User: The target is a putative nucleotidyltransferase from Clostridia.

Target sequence: MNYLSILKEFFKDRGDIIMAFLFGSVAKGKSMKESDIDIAVYFKKYDEKLVFKTWNDLEDLLKKDVDLVVLNIANATIAWEALRGKKIVVNDENFYLNYMLEVSREAEDFREVILDIYKMRQERRKINA

Starting minibinder sequence: SAKEAKVLKFLKKQVKHANVSDENRQILYEMVPGLIAAVGSKDALEDVYEDKLSQVRDQEARNLLGGIHKFVVDQFFDN

Backbone model:
């Protein structure tokens, strides 16, 4: 089952989220049959009813246990792990980059984030040259 | 009930990833089953909540417990 494609479709027109990521063993292609699917979401407005509904909908869609990480209230360690996963959707690029820098600083992985941002900026300069 | 089990599963996962100290995360994790066990009556739930809240001193942990309480009330007493 291609979870990333299914998740991209599920989140496609969700105006109530800023970004979502697929991470953990499933994102790395190393999942076992009984493994949870690790999904992280940053909601525009934190609402536990919306979180619960989203979690239920994901479990129904995927027919597997889902570990839904709510980035709005997550600790930096799990948030950093999620940000290093696969992008499902990023609806606000500036918010995403600022959040990544903040989380990496708190998770003490600052060097990797800076190098990734620098590389993206170098690639844009090459395209525009 | 099936609803109680599902809400318990959800809340345990949410507490697991919360941005509080490891000590407070464990305290809240252990409190969640007691809150769910009290959903038979709103008065019982409120009594358990007040007792658990009195045991938590960190403001962020108290805020999280308050959010959990509000959510449980909404799920079991707000139609």
């Amino acid at each position: 089952m291609n979870y990333l494609s299914i998740l991209k479709e599920f989140f496609k027109d969700r105006g109530d989220i800023i970004m979502a990521f697929l991470f953990g063993s499933v994102a790395k292609g190393k999942s076992m049959k009984e493994s949870d699917i690790d999904i992280a979401v940053y909601f525009k407005k934190y609402d536990e009813k919306l979180v619960f509904k989203t979690w239920n909908d994901l479990e129904d869609l995927l027919k597997k246990d889902v570990d839904l990480v709510v980035l709005n209230i997550a600790n930096a360690t799990i948030a950093w792990e999620a940000l290093r996963g696969k992008k499902i959707v990023v609806n606000d690029e500036n918010f995403y980059l600022n959040y990544m820098l903040e989380v990496s600083r708190e998770a003490e992985d600052f060097r990797e984030v800076i190098l990734d941002i620098y590389k993206m900026r170098q690639e844009r300069r090459k395209i525009n040259a | 009930s099936a609803k109680e089990a599902k809400v318990l599963k959800f809340l345990k996962k949410q507490v697991k990833h919360a941005n509080v100290s490891d000590e407070n995360r464990q305290i809240l994790y252990e409190m969640v089953p007691g809150l769910i066990a009290a959903v038979g009556s709103k008065d019982a739930l409120e009594d358990v909540y007040e007792d658990k809240l009195s045991q938590v001193r960190d403001q962020e942990a108290r805020n999280l417990l308050g959010g959990i309480h509000k959510f449980v009330v909404d799920q079991f007493f707000d139609n």

All structures and binding outcomes here are computed predictions, and none comes from an assay.

What happens when the binder takes Lys6Thr and Gln75Tyr?

Model: Predicted binding is improved, and this variant becomes the parent sequence. In binder helix 1, Lys6 rests on target Trp55 and hydrogen bonds to target Asn56. Thr6 gives up that bond but touches both Phe52 and Trp55 of the target. In helix 4, Tyr75 lies against target Phe52, as Gln75 does. Better coverage of this aromatic patch may explain the gain, though neither change is tested alone.

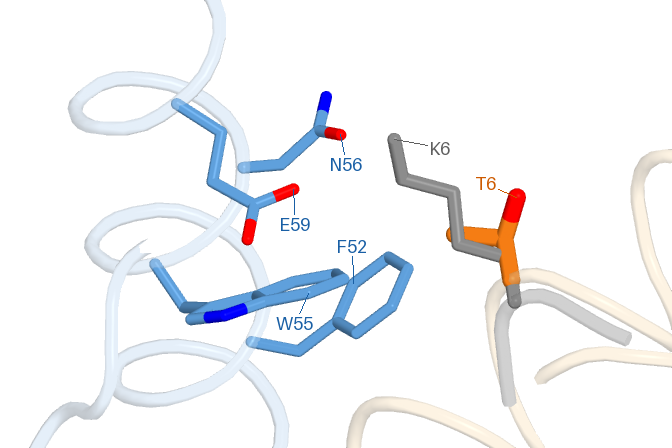
Lys6Thr, with the old side chain in gray, the new one in orange, and target Phe52, Trp55, Asn56 and Glu59 in blue. These views use one predicted model apiece and draw its polar contacts as dashes; the description keeps to bonds found in a majority of the models.

User: What about Phe10Glu with Asn79His?

Model: Predicted binding is greatly reduced, with no reliable bound structure. The parent's Phe10, in helix 1, nestles against target Val51, Phe52 and Trp55, while its loop residue Asn79 has no steady contact. A charge in that hydrophobic patch is the likelier problem.

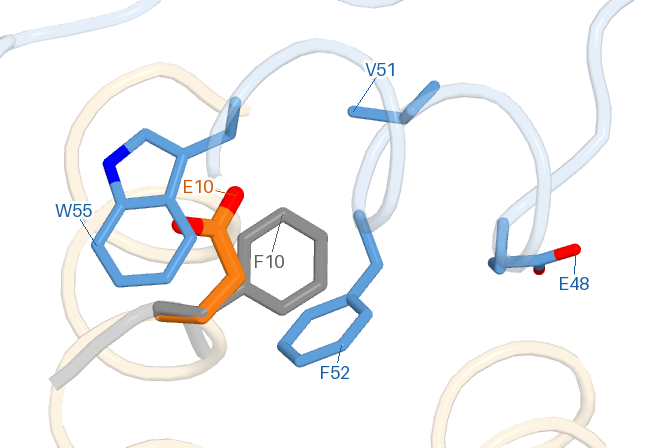
Phe10Glu, overlaid on the parent's pose, with target Glu48, Val51, Phe52 and Trp55.

User: And Thr6Tyr with His17Leu?

Model: This is expected to be a much weaker binder, and its placement is uncertain. In the parent, loop residue His17 hydrogen bonds to target Asp67, touches target Val69 and Ile78, and bonds through its backbone to target Asn75. Leucine cannot make side-chain hydrogen bonds, and tyrosine might crowd the target's aromatic patch.

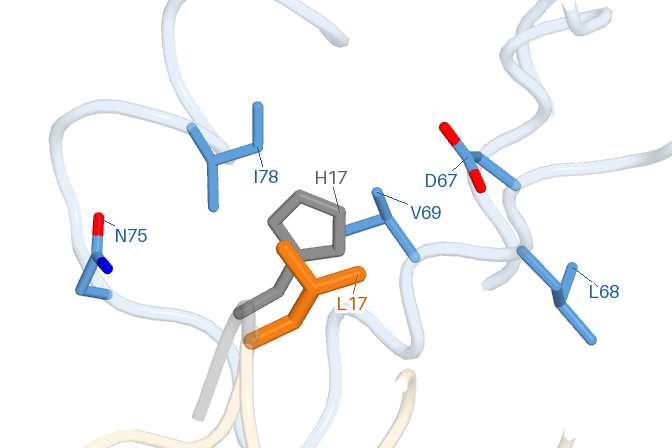
His17Leu with target Asp67, Leu68, Val69, Asn75 and Ile78.

User: How do Gly67His and Phe71Met fare?

Model: They sharply reduce predicted binding. In binder helix 4, Gly67 only grazes target Glu48, whereas His67 hydrogen bonds to it and touches target Tyr46. Binder Lys70 also reaches that glutamate. However, Met71 trades Phe71's contacts with target Lys49 and Phe52 for target Val51, and binder Thr6 loses Phe52 too. The lost aromatic packing may outweigh the additions.

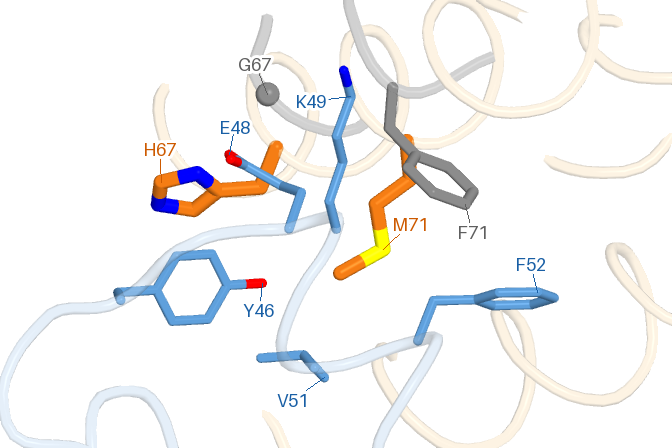
Phe71Met and Gly67His with target Tyr46, Glu48, Lys49, Val51 and Phe52.

User: What do Phe10Val and Phe71Pro do?

Model: Predicted binding is greatly reduced, and no dependable pose emerges. Both binder phenylalanines contact target Phe52 in the parent. Valine probably fills less of the space, and proline may distort helix 4.

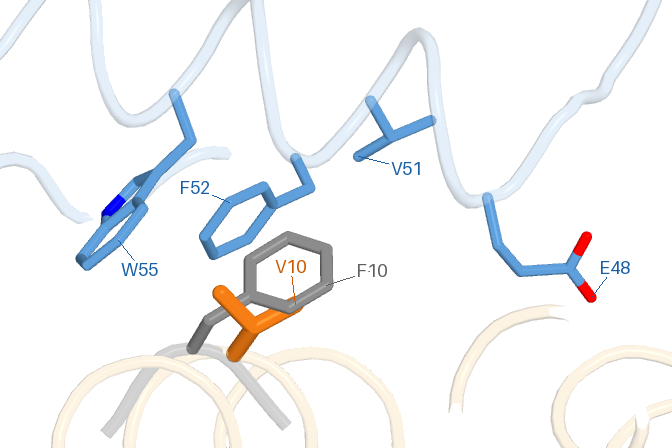
Phe10Val, overlaid on the parent's pose, with target Glu48, Val51, Phe52 and Trp55.

User: And Arg25Gln with Phe71Tyr?

Model: A much weaker binder is expected, with no settled position on the target. The parent's Arg25, in helix 2, just brushes target Asn75, while its Phe71 sits against target Glu48, Lys49 and Phe52. The added hydroxyl may fit poorly there, but losing the arginine could also matter.

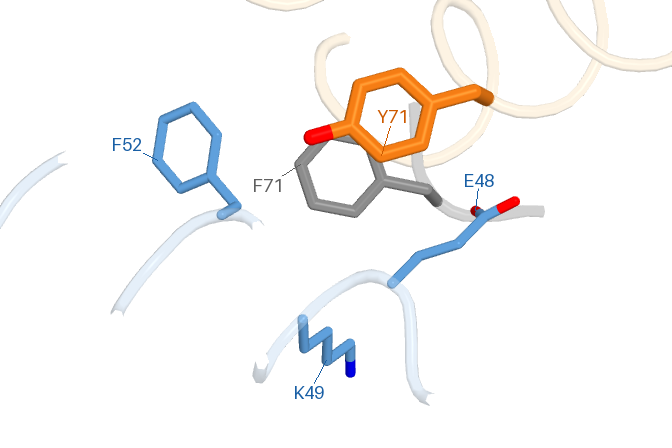
Phe71Tyr with target Glu48, Lys49 and Phe52.

User: What about Thr6Arg with Asp74Glu?

Model: Predicted binding is improved, and both changes join the parent sequence. Arg6 keeps threonine's contacts with target Phe52 and Trp55, adding a hydrogen bond to target Asn56 and a salt bridge to target Glu59. Arginine seems well suited, since its long stem can cover rings while its charged tip reaches polar partners. In helix 4, Glu74 retains the salt bridge to target Lys49 but no longer lies against it. Binder Lys13 also gains contact with target Trp55.

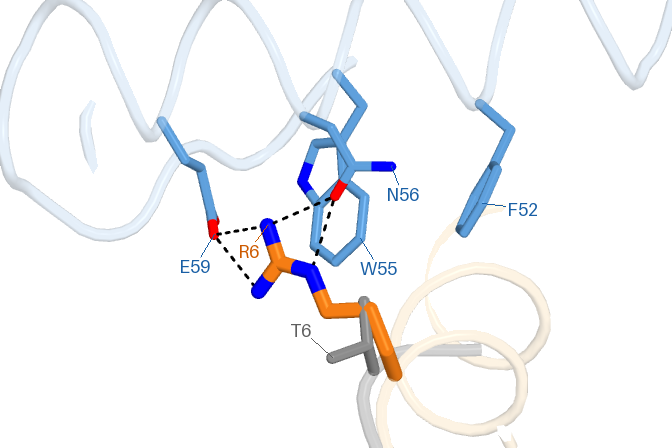
Thr6Arg with target Phe52, Trp55, Asn56 and Glu59.

User: How does Lys9Tyr with Phe10Val compare?

Model: It is expected to be a far weaker binder, and the complex cannot be modelled reliably. The parent's Lys9, in helix 1, lies along target Trp55 and forms a salt bridge with target Asp65, which tyrosine cannot do. Phe10Val again shrinks a hydrophobic contact, so either change could be responsible.

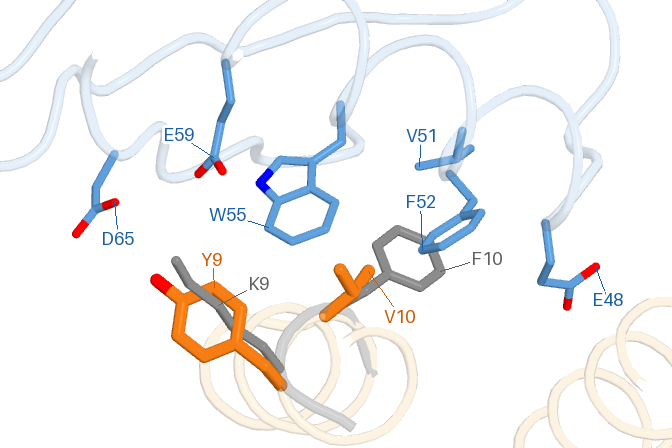
Phe10Val and Lys9Tyr, overlaid on the parent's pose, with target Glu48, Val51, Phe52, Trp55, Glu59 and Asp65.

User: And Arg6Leu with Phe10Tyr?

Model: Predicted binding is greatly reduced. Leu6 still covers target Phe52 and Trp55 but loses arginine's links to target Asn56 and Glu59. Tyr10 keeps phenylalanine's contacts and adds a hydrogen bond to target Glu48, while binder Phe71 loses target Lys49. The new bond may not repay the lost links or the cost of burying a hydroxyl.

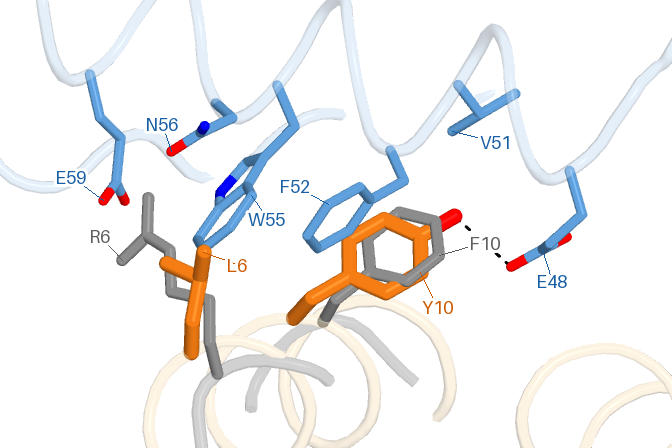
Phe10Tyr and Arg6Leu with target Glu48, Val51, Phe52, Trp55, Asn56 and Glu59.

User: What happens with Val7Tyr and Asn19Val?

Model: The pair strongly reduces predicted binding and leaves the pose uncertain. The parent's Val7, in helix 1, touches target Phe52, where tyrosine may be too bulky. Its loop residue Asn19 contacts target Asn75 and makes a backbone hydrogen bond with target Ile73. Branched valine might disfavor that loop shape.

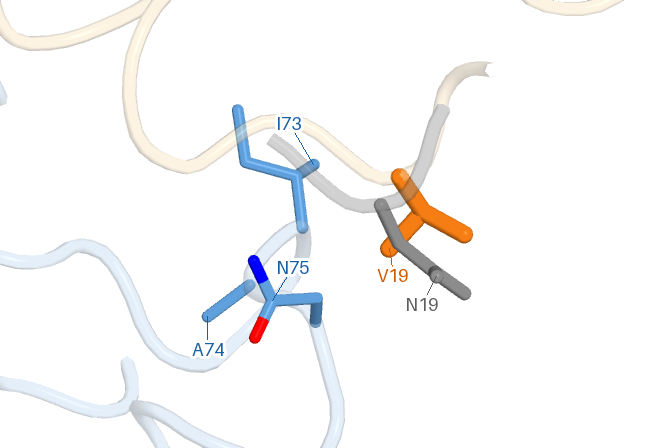
Asn19Val with target Ile73, Ala74 and Asn75.

User: What about Gln14Asn with Glu74Leu?

Model: This variant is expected to be a much weaker binder and has no trustworthy pose. The parent's Gln14, in helix 1, hydrogen bonds to the backbone of target Leu68, which the shorter asparagine may not reach. Leu74 also removes the charge that pairs with target Lys49.

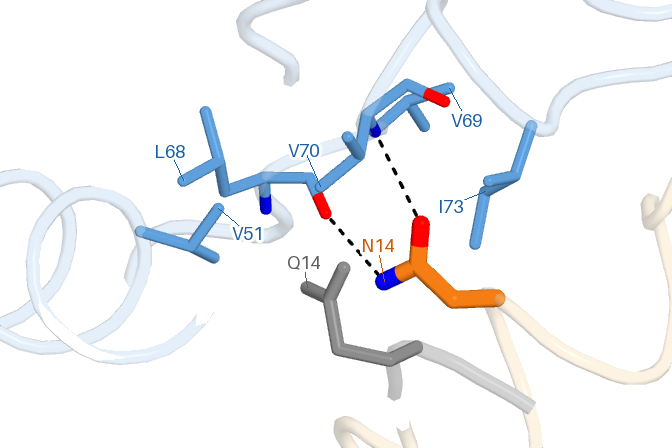
Gln14Asn with target Val51, Leu68, Val69, Val70 and Ile73.

User: And Val7Lys with Glu74Phe?

Model: Predicted binding is greatly reduced, again without a reliable structure. Lysine brings a charge to where valine meets target Phe52, and phenylalanine cannot form glutamate's salt bridge to target Lys49. Both may contribute.

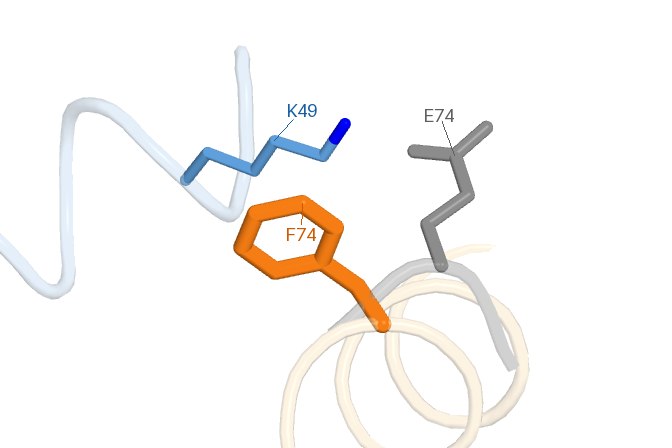
Glu74Phe with target Lys49.

User: How do Gln14Leu and Leu28Met fare?

Model: A stronger binder is expected, and it becomes the parent sequence. Leu14 exchanges the hydrogen bond to target Leu68 for contact with target Ile73, which binder Leu64 in helix 4 now touches too. Binder position 28, in helix 2, has no steady target contact before or after. The new hydrophobic cluster is a plausible cause, although an indirect effect of Met28 remains possible.

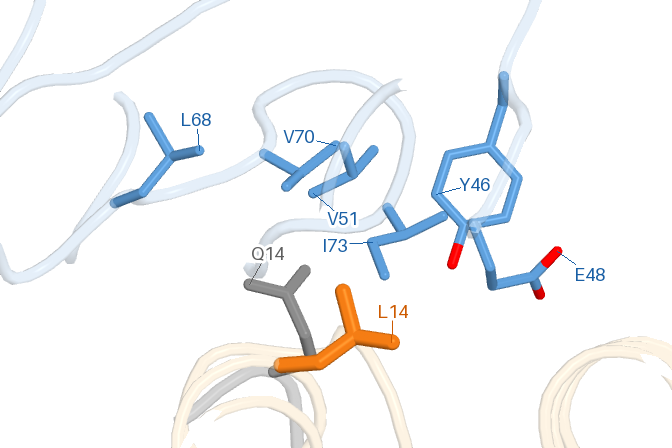
Gln14Leu with target Tyr46, Glu48, Val51, Leu68, Val70 and Ile73.

User: What do Val7Ala and Lys13Ile do?

Model: Predicted binding is essentially unchanged, so the parent sequence stays. Ala7 no longer reaches target Phe52, and binder Phe71 loses target Lys49. Ile13 keeps target Trp55 and swaps a salt bridge with target Asp36 for contact with target Leu68. That new packing may offset the losses.

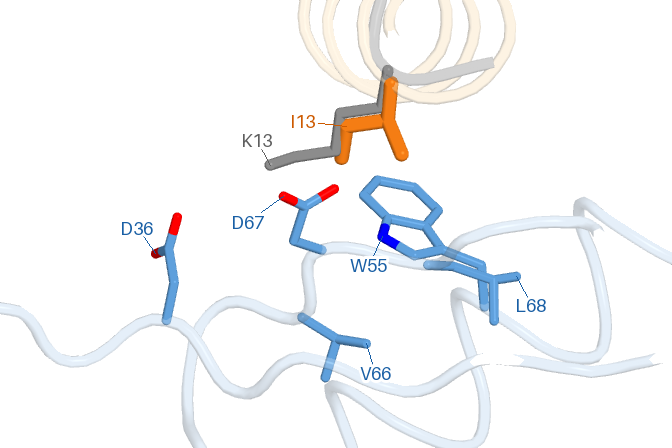
Lys13Ile with target Asp36, Trp55, Val66, Asp67 and Leu68.

User: And Asn19Asp with Tyr75Gln?

Model: They leave predicted binding about the same, and neither is kept. Asp19, shaped much like asparagine, preserves the backbone bond to target Ile73 and the contact with target Asn75. Binder Gln75 meets target Phe52 as tyrosine does, and binder Glu74 gains packing against target Lys49.

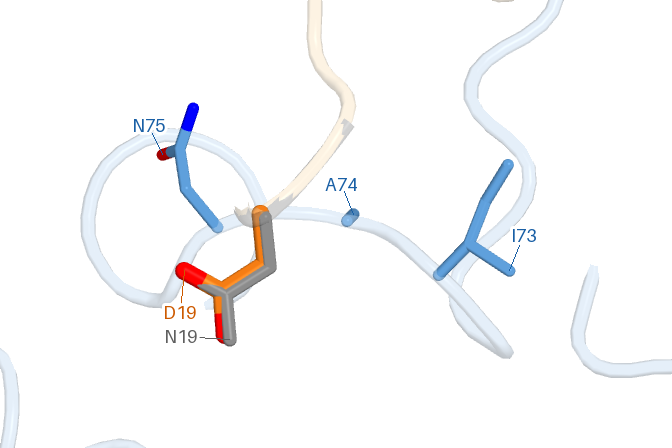
Asn19Asp with target Ile73, Ala74 and Asn75.

User: What about Tyr49Lys with Tyr75Gln?

Model: Predicted binding is roughly unchanged, and the parent sequence stands. Binder position 49, in helix 3, has no steady target contact either way, and Gln75 still touches target Phe52. Binder Glu74 settles against target Lys49, while binder Leu64 loses target Ile73. Both variants restoring Gln75 suggest that tyrosine adds little there.

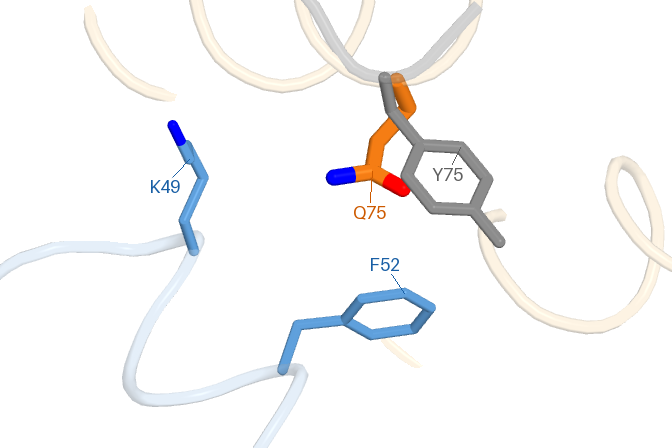
Tyr75Gln with target Lys49 and Phe52.

User: Which design is best overall, and what does this target want?

Model: The best carries Lys6Arg, Gln14Leu, Leu28Met, Asp74Glu and Gln75Tyr, and is expected to be a far stronger binder than the start.

Final sequence: SAKEARVLKFLKKLVKHANVSDENRQIMYEMVPGLIAAVGSKDALEDVYEDKLSQVRDQEARNLLGGIHKFVVEYFFDN

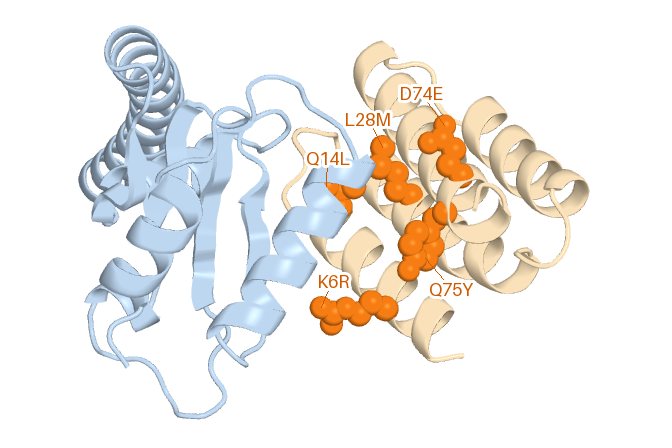
The final complex, with the target in pale blue, the binder in pale orange and side chains that differ from the start as orange spheres.

The predictions favor covering target Phe52 and Trp55, with phenylalanine at binder positions 10 and 71 and a small nonpolar residue at 7. They favor binder Arg6, which also reaches target Asn56 and Glu59, and binder Leu14 against target Ile73. Around this core, binder Lys9 and Lys16 pair with target Asp65 and Asp67, while binder His17 and Asn19 make backbone bonds to the target's loop. Binder position 74 appears to prefer an acid, whereas 13 tolerates isoleucine, 19 aspartate and 75 glutamine.

Because the changes come in pairs, individual preferences are inferences. With that caution, the predictions argue against replacing either phenylalanine, even with tyrosine, putting bulk or charge at binder position 7, or placing hydrophobic residues at binder positions 17, 19 and 74.